# Side-chain changes in an antibody Fv against a Gordonvirus helix-turn-helix protein

The target is a helix-turn-helix DNA-binding domain protein from Gordonvirus.

Target sequence: MGKSSPTKLQLKHIPNHKLLAIMHQFQEHSRNDTVHFSVLKLWLCPPIPEKLLLRKLQTLEDKRWIESYGPAGRLYRAVIR

Starting Fv, with heavy (HC) and light (LC) chains each numbered sequentially: VH: QVQLQESGPGLVKPSETLSLTCTVSGFLVKDYSWHWVRQAPGKGLEWLGVIELRGNAFYNTPFTSRLTISVDTSKNQFSLKLSSVTAADTAVYYCARDSLGSLDHWGQGTLVTVSS VL: EIVLTQSPDFQSVTPKEKVTITCRASQSVSYDLHWYQQKPDQSPKLLIKHADELESGIPSRFSGSGSGTDFTLTINSLEAEDAATYYCQQSYSGTYTFGQGTKLEIK

Here is the predicted structure of the unmutated complex.
């Protein structure tokens, strides 16, 4: 009898600061100090539902912890460490 | 509290340039992307364009040759210039704030009439 | 360009009924679909963002659903003040577009 595969670590359970740390990690490898939505979605394993990632990013922008470059195709930048 | 307020002449002659300014309070203009949207009398909403945080502007295709959107961070304002106007440009013009793709704050709108 | 087509163009409804408005996109917009209410002589007001997230201050009788190309705005138990024109808007492409609008009147 095999183990259940999924962990309890889904987007709604990821701390805000962990998501910010992930954003900073990818921003340091970006030419424009930004991170694209698709990078964040792929990094979070198991894959985060897209809707929940958007909701989390909205929360961070409301707190002014990130900037959104929406017209430039779902680009973000963490501005708080 | 957040407020956006459009200002500019309500009457513009054909072939001239329509110029509007949106004054922002409660937020810094440099921290968000900002849109212009218009609505001809009795018609639907038409997206005109945006200026994003890094200063790049993107315009709806029919307006690429006539429309300029710019930012003045010292006055906490952004502006629209639409050149070579005709009667078809008569509309209520709105400024709005972008928040992850939704337009969550809007100005009250200003009617611009293009007439001789 | 991503075209958004709303249905119906116009609907006359009785208070306290459930109202459903649809928005169909010409290509997938993922969850990047937002809903606005515009009352006569007023600015549009954001109701729903990212397909199903209710904006702060908006009554809970409003809800949204869908993803990709097919989206729905629902008003449970319509109230008189809900008479307005409703628009969908996509932000998936760098060129935002609005639907043509759905006018809602009270019988």
């Amino acid at each position: 009898m095999g183990k259940s595969s999924p962990t309890k670590l889904q987007l709604k359970h990821i701390p805000n600061h962990k998501l910010l740390a992930i954003m900073h990690q990818f921003q340091e490898h970006s030419r424009n100090d930004t991170v694209h939505f698709s990078v964040l979605k792929l990094w979070l394993c198991p894959p985060i539902p897209e809707k929940l990632l958007l909701r989390k990013l909205q929360t961070l922008e409301d707190k002014r912890w990130i900037e959104s470059y929406g017209p430039a195709g779902r680009l973000y930048r963490a501005v708080i460490r | 509290q957040v407020q956006l307020q459009e200002s500019g002449p309500g009457l513009v002659k054909p072939s001239e340039t329509l110029s509007l300014t949106c004054t922002v309070s409660g937020f810094l203009v440099k921290d968000y992307s900002w849109h212009w949207v218009r609505q001809a009398p009795g018609k639907g909403l038409e997206w005109l364009g945006v200026i994003e945080l890094r200063g790049n502007a993107f315009y709806n295709t029919p307006f690429t040759s006539r429309l300029t959107i710019s930012v003045d961070t010292s006055k906490n304002q952004f502006s629209l210039k639409l050149s070579s106007v005709t009667a078809a440009d008569t509309a209520v013009y709105y400024c709005a704030r972008d928040s992850l793709g939704s337009l969550d704050h809007w100005g009250q709108g200003t009617l611009v009439t293009v007439s001789s | 360009e991503i075209v958004l087509t709303q249905s119906p163009d116009f609907q006359s409804v009785t208070p306290k009924e459930k109202v459903t408005i649809t928005c169909r996109a010409s290509q997938s917009v993922s969850y990047d679909l937002h809903w606005y209410q515009q009352k006569p002589d007023q600015s549009p007001k954001l109701l729903i963002k990212h397909a199903d997230e209710l904006e702060s201050g908006i009554p809970s009788r409003f809800s949204g659903s869908g993803s990709g190309t097919d989206f729905t705005l629902t008003i449970n138990s319509l109230e008189a003040e809900d008479a307005a024109t409703y628009y969908c808007q996509q932000s998936y492409s760098g060129t935002y577009t609005f639907g043509q609008g759905t006018k809602l009147e009270i019988k």

All structures and binding effects described here are predicted by computation, and none has been measured.

## LC Gly94Asp

LC Gly94, in CDR-L3, grazes target Pro71. Aspartate here is predicted to be deleterious, so the starting Fv remains the working design. The variant has no reliable pose, but a charged side chain may be hard to accommodate so near the target's Gly70–Gly73 loop.

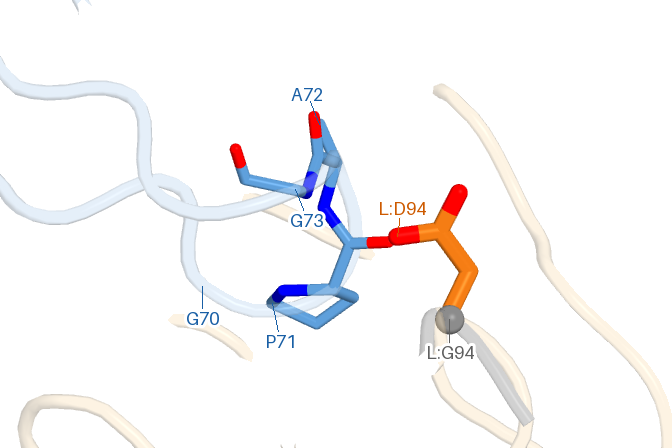
LC Gly94Asp is overlaid on the earlier pose beside target Gly70–Gly73, with the old residue gray, the new one orange and target residues blue. The close-ups each come from a single predicted structure, whose polar contacts are dashed; the text follows the consensus of the predictions, so the two can differ.

## LC Glu53Gln

This change removes the charge from LC Glu53, a CDR-L2 residue in marginal contact with target Arg55 and Gln58. It is predicted to be neutral and is not kept. The glutamine rests against Arg55, which may offset any weak attraction lost with the carboxylate.

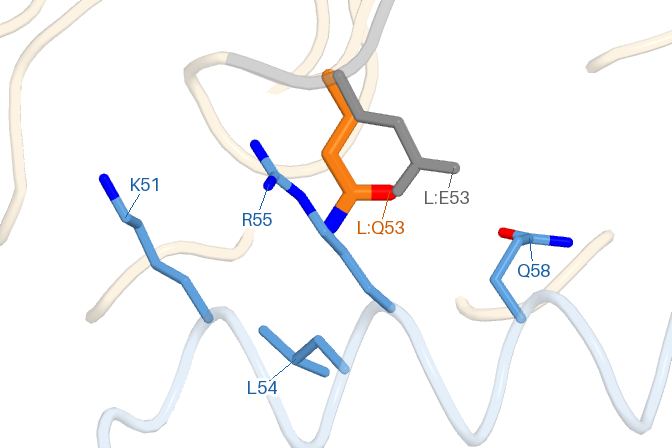
LC Glu53Gln is shown with target Lys51, Leu54, Arg55 and Gln58.

## LC Ser30Asn

In CDR-L1, LC Ser30 forms hydrogen bonds with target Glu50 and Arg74. The asparagine design is inferior by the score, and its contacts are uncertain. An amide can also form hydrogen bonds, but it may reach too far for a site that suits a short hydroxyl.

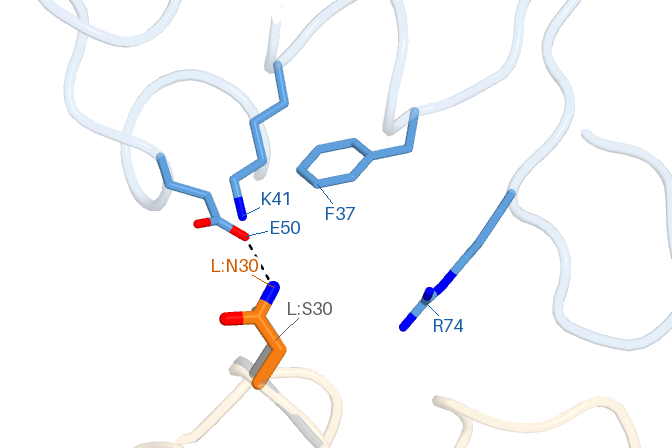
LC Ser30Asn appears with target Phe37, Lys41, Glu50 and Arg74.

## HC Leu53Ile

HC Leu53, in CDR-H2, lies against Glu67 and Tyr69 on a target strand. Isoleucine is about equal by the score, so leucine stays. The isomer touches the same two residues, and elsewhere LC Glu53 gains a salt bridge to target Arg55. This surface seems to accept either branching pattern.

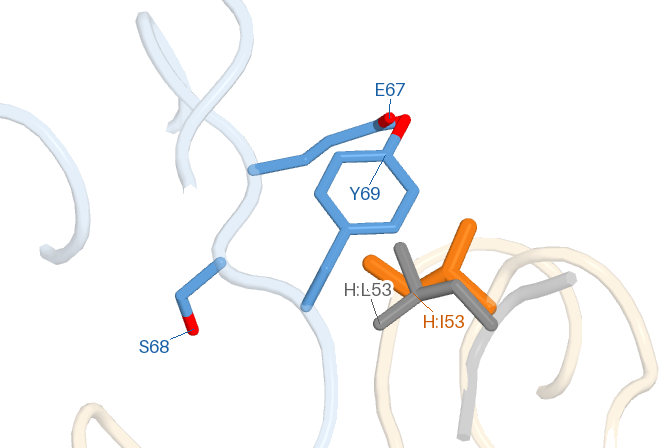
HC Leu53Ile is drawn beside target Glu67, Ser68 and Tyr69.

## HC Ser33Ile + HC Asp98Tyr

Two residues with little target contact are enlarged together. HC Ser33 in CDR-H1 brushes target Ser68, and HC Asp98 in CDR-H3 just reaches target Glu61 and Pro71. The pair is expected to hurt greatly. No dependable pose emerges; crowding is plausible, but this design cannot assign it to either change.

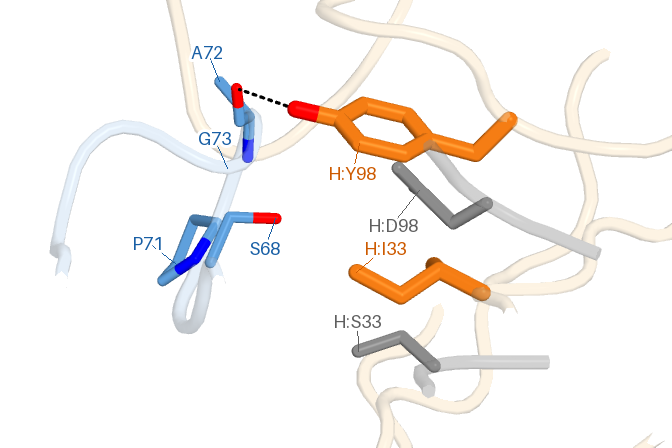
HC Ser33Ile + HC Asp98Tyr is shown with target Ser68, Pro71, Ala72 and Gly73.

## HC Leu100Thr + LC Tyr92Lys

HC Leu100, in CDR-H3, nestles among target Leu57, Gln58, Glu61 and Tyr76, while LC Tyr92 in CDR-L3 skims target Arg74. Changing them to threonine and lysine is predicted to be strongly deleterious, and the new contacts cannot be assigned. Threonine probably underfills the leucine's site, and lysine may repel Arg74. Either or both could account for the loss.

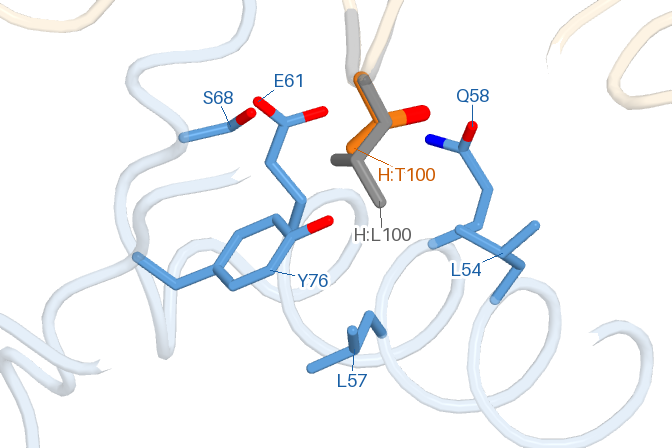
HC Leu100Thr is overlaid on the earlier pose among target Leu54, Leu57, Gln58, Glu61, Ser68 and Tyr76.

## LC Tyr31Ile

LC Tyr31, in CDR-L1, leans on Glu50 and Lys51 of a target helix. Isoleucine in its place is expected to hurt. Although the resulting geometry is unclear, a short branched side chain probably covers these long target side chains less well than a flat ring does.

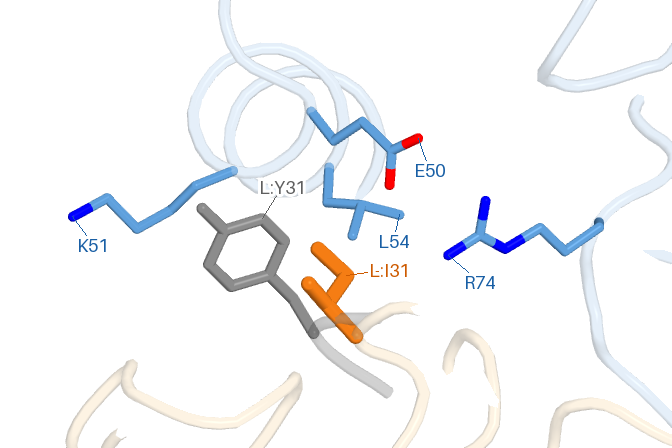
LC Tyr31Ile appears with target Glu50, Lys51, Leu54 and Arg74.

## HC Asp98Trp

HC Asp98, at the edge of contact with target Glu61 and Pro71, now changes alone. By the score, tryptophan is inferior to the working design's aspartate. The complex cannot be modelled with confidence, but a broad, rigid ring may fit poorly beside the target loop.

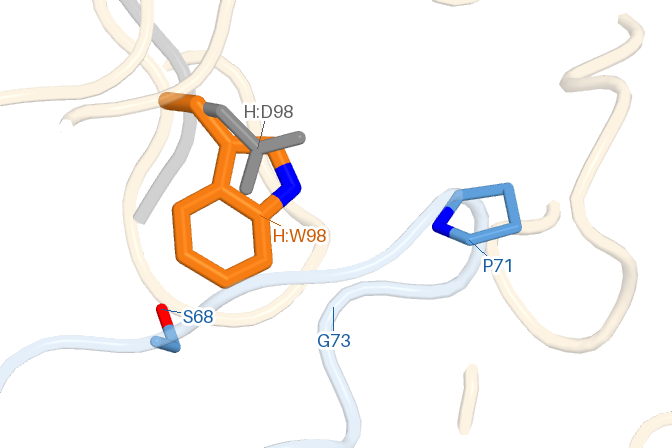
HC Asp98Trp is drawn with target Ser68, Pro71 and Gly73.

## LC Asp52Tyr

LC Asp52, in CDR-L2, sits against target Lys51 and forms salt bridges with both Lys51 and Arg55. Tyrosine is predicted to be highly deleterious and yields no trustworthy pose. The likely cost is the loss of a compact carboxylate that pairs with two positive charges one helical turn apart.

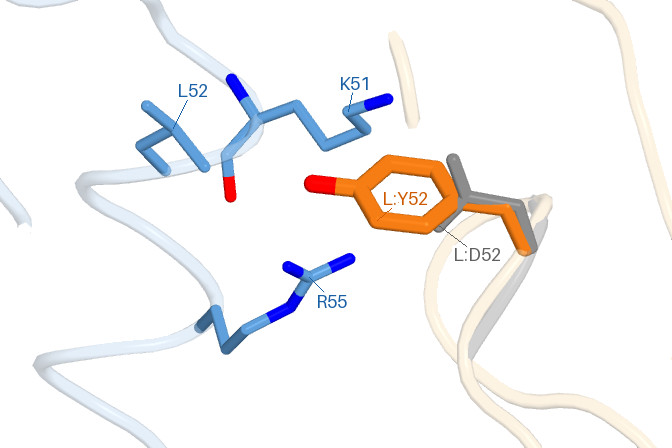
LC Asp52Tyr is overlaid on the earlier pose near target Lys51, Leu52 and Arg55.

## LC His50Asn

Nearby in CDR-L2, LC His50 lies against target Leu54. The design with asparagine is far inferior by the score. Its placement is unresolved, but the smaller amide presumably offers the leucine less packing surface than the imidazole ring.

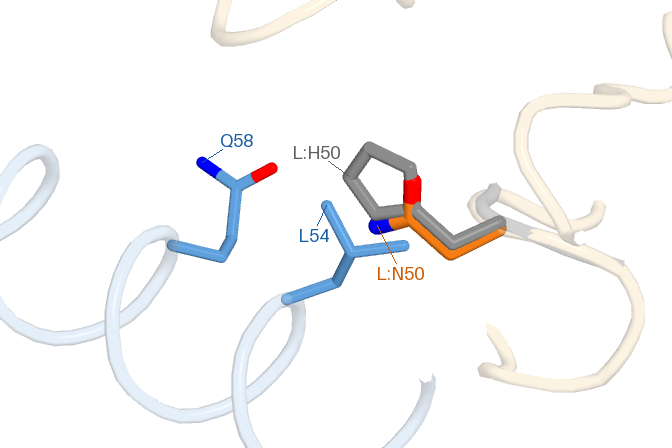
LC His50Asn is superimposed on the earlier pose with target Leu54 and Gln58.

## HC Ser33Glu

HC Ser33, which only brushes target Ser68, becomes glutamate. This change is expected to hurt severely, and there are no reliable contacts to explain why. Serine may be valuable mainly for its small size, although the added charge could also be at fault.

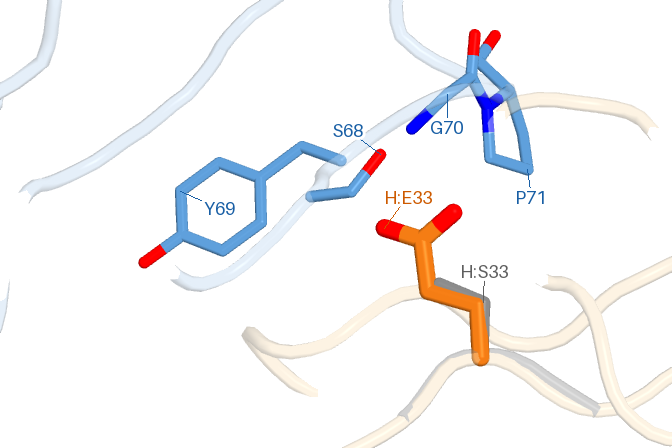
HC Ser33Glu is overlaid on the earlier pose beside target Ser68, Tyr69, Gly70 and Pro71.

## LC Tyr31His + LC Asp52Glu

Histidine replaces the LC Tyr31 ring that covers target Glu50 and Lys51, and glutamate lengthens the LC Asp52 acid that bridges target Lys51 and Arg55. The combination is far inferior by the score, with no well-defined pose. Keeping a ring and a negative charge appears insufficient, so exact shape or reach probably matters at one or both positions.

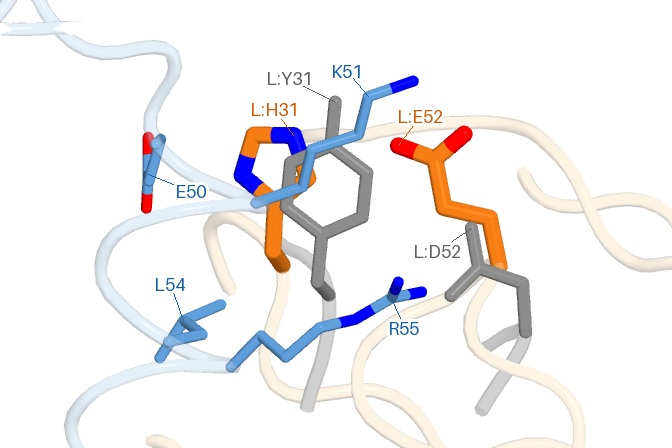
LC Tyr31His + LC Asp52Glu is shown with target Glu50, Lys51, Leu54 and Arg55.

## LC Asp32Ser

LC Asp32, in CDR-L1, forms a salt bridge with target Arg74. Serine is predicted to be neutral and is not carried forward. It scarcely reaches Arg74, and LC Ser30 also loses its hydrogen bond to that residue. Hydrogen bonds gained between LC His50 and target Gln58, and between the LC Tyr92 backbone and Arg74, may compensate.

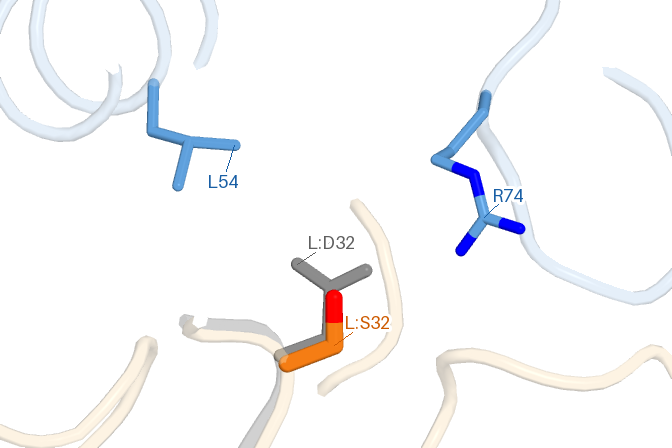
LC Asp32Ser appears with target Leu54 and Arg74.

## HC Gly101His + LC Glu53Asp

HC Gly101, in CDR-H3, has no persistent target contact, and LC Glu53 only grazes target Arg55 and Gln58. With histidine and aspartate at these positions, the design is far superior by the score and becomes the working design.

The histidine settles against target Ser68 and Tyr69. The aspartate lies against target Arg55 and forms salt bridges with it and Lys51. Elsewhere, HC Glu52 gains a hydrogen bond to the backbone of target Gly70, and the HC Leu100 backbone gains one to target Glu61. However, HC Asp98 now sits close to the like charge of Glu61, and LC Lys49 loses contact with target Gln58.

The histidine plausibly fills unused space while the shorter acid places its charge better, but their contributions cannot be separated.

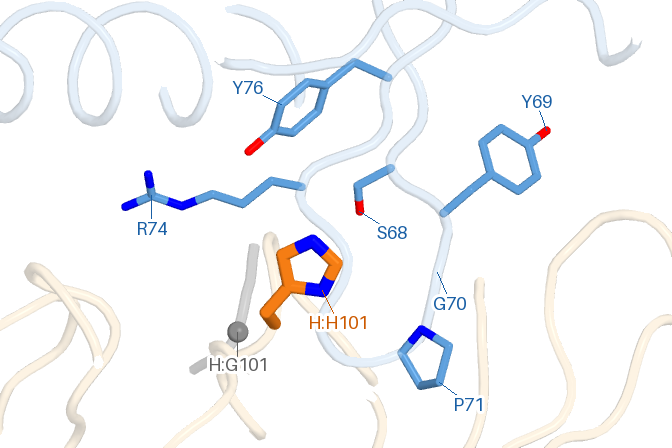
HC Gly101His is drawn with target Ser68, Tyr69, Gly70, Pro71, Arg74 and Tyr76.

## LC Tyr96Leu

LC Tyr96, in CDR-L3, rests on target Pro71. Leucine is expected to help, and it joins the working design. It touches both Pro71 and Ala72. New packing also appears between HC Phe58 and target Gly70, HC His101 and target Ala72, and LC Lys49 and target Gln58, though the HC Leu100 backbone bond is lost. The smaller side chain may let the target loop seat more closely between the chains.

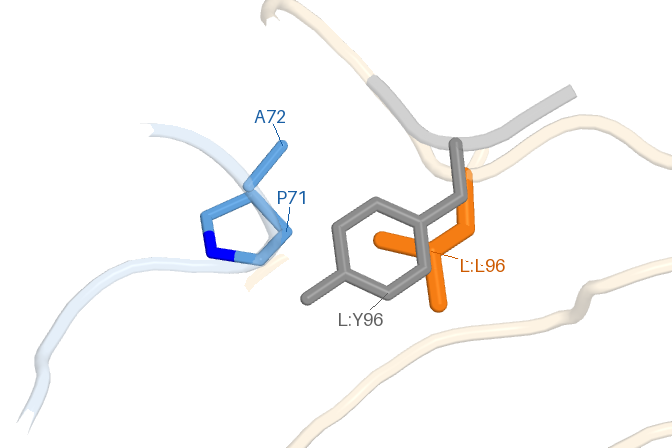
LC Tyr96Leu is shown beside target Pro71 and Ala72.

## HC Asp98Arg

In the working design, HC Asp98 makes only glancing contact with target Glu61 and Ser68. Reversing its charge with arginine is predicted to be beneficial, and the change is kept.

The arginine forms hydrogen bonds with the target backbone at Ser68, Gly70 and Pro71 and with the Ser68 side chain, and it lies against Ala72. HC His101 loses a bond to the backbone of target Tyr69 but gains one to Tyr76, along with packing against Gly73. Target Glu61 regains its bond to the HC Leu100 backbone and loses one to HC Ser99.

Unlike an aromatic ring, arginine can probably thread its hydrogen-bond donors toward the loop's carbonyls, and it removes a likely repulsion from Glu61. The aromatic changes belong to a different background, however, so the comparison is imperfect.

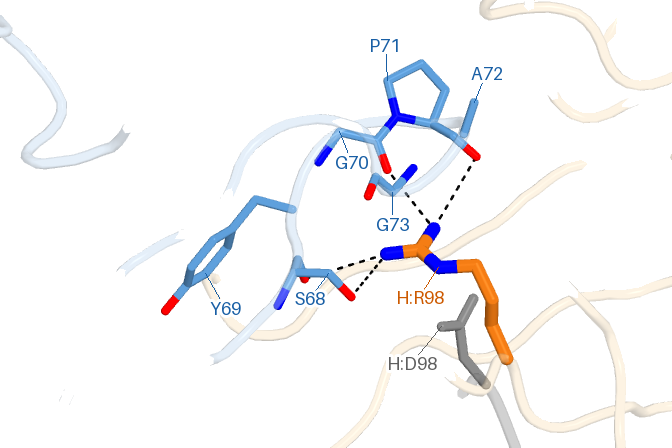
HC Asp98Arg appears with target Ser68 through Gly73.

## The resulting design

The best design overall carries HC Asp98Arg + HC Gly101His + LC Glu53Asp + LC Tyr96Leu. It is far superior to the starting Fv by the score, and its interface is predicted with confidence.

Final sequence: VH: QVQLQESGPGLVKPSETLSLTCTVSGFLVKDYSWHWVRQAPGKGLEWLGVIELRGNAFYNTPFTSRLTISVDTSKNQFSLKLSSVTAADTAVYYCARRSLHSLDHWGQGTLVTVSS VL: EIVLTQSPDFQSVTPKEKVTITCRASQSVSYDLHWYQQKPDQSPKLLIKHADDLESGIPSRFSGSGSGTDFTLTINSLEAEDAATYYCQQSYSGTLTFGQGTKLEIK

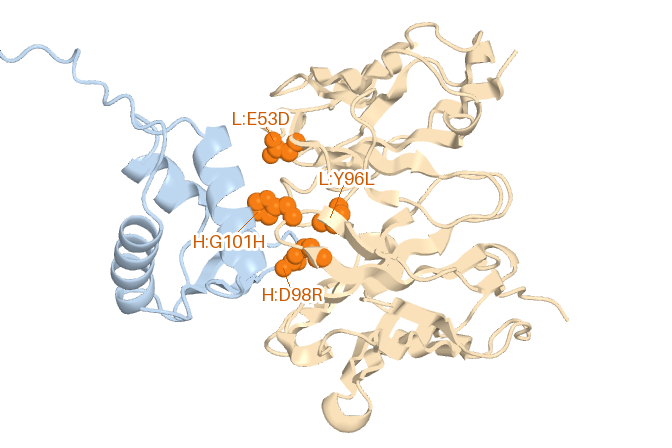
The whole final complex is shown with the target pale blue, the binder pale orange and the side chains that differ from the start as orange spheres.

## What the target wants from a binder

Along the target helix, the predictions favor short acids at LC 52 and 53 facing Lys51 and Arg55. They also favor LC Tyr31 and LC His50 as rings over Glu50, Lys51 and Leu54, the small LC Ser30 beside Glu50, and HC Leu100 between the helix and target Tyr76.

At the target's Ser68–Gly73 segment, they favor arginine at HC 98 as a flexible donor to the backbone and leucine at LC 96 for compact packing. Histidine at HC 101 also belongs to the favored set, although its predicted benefit is known only jointly with LC Asp53.

HC 53 tolerates leucine or isoleucine, and the salt bridge from LC Asp32 appears dispensable in the starting Fv. The predictions disfavor aromatic rings at HC 98, added acids at HC 33 or LC 94, removal of the rings at LC 31 or 50, and replacement of LC Asp52.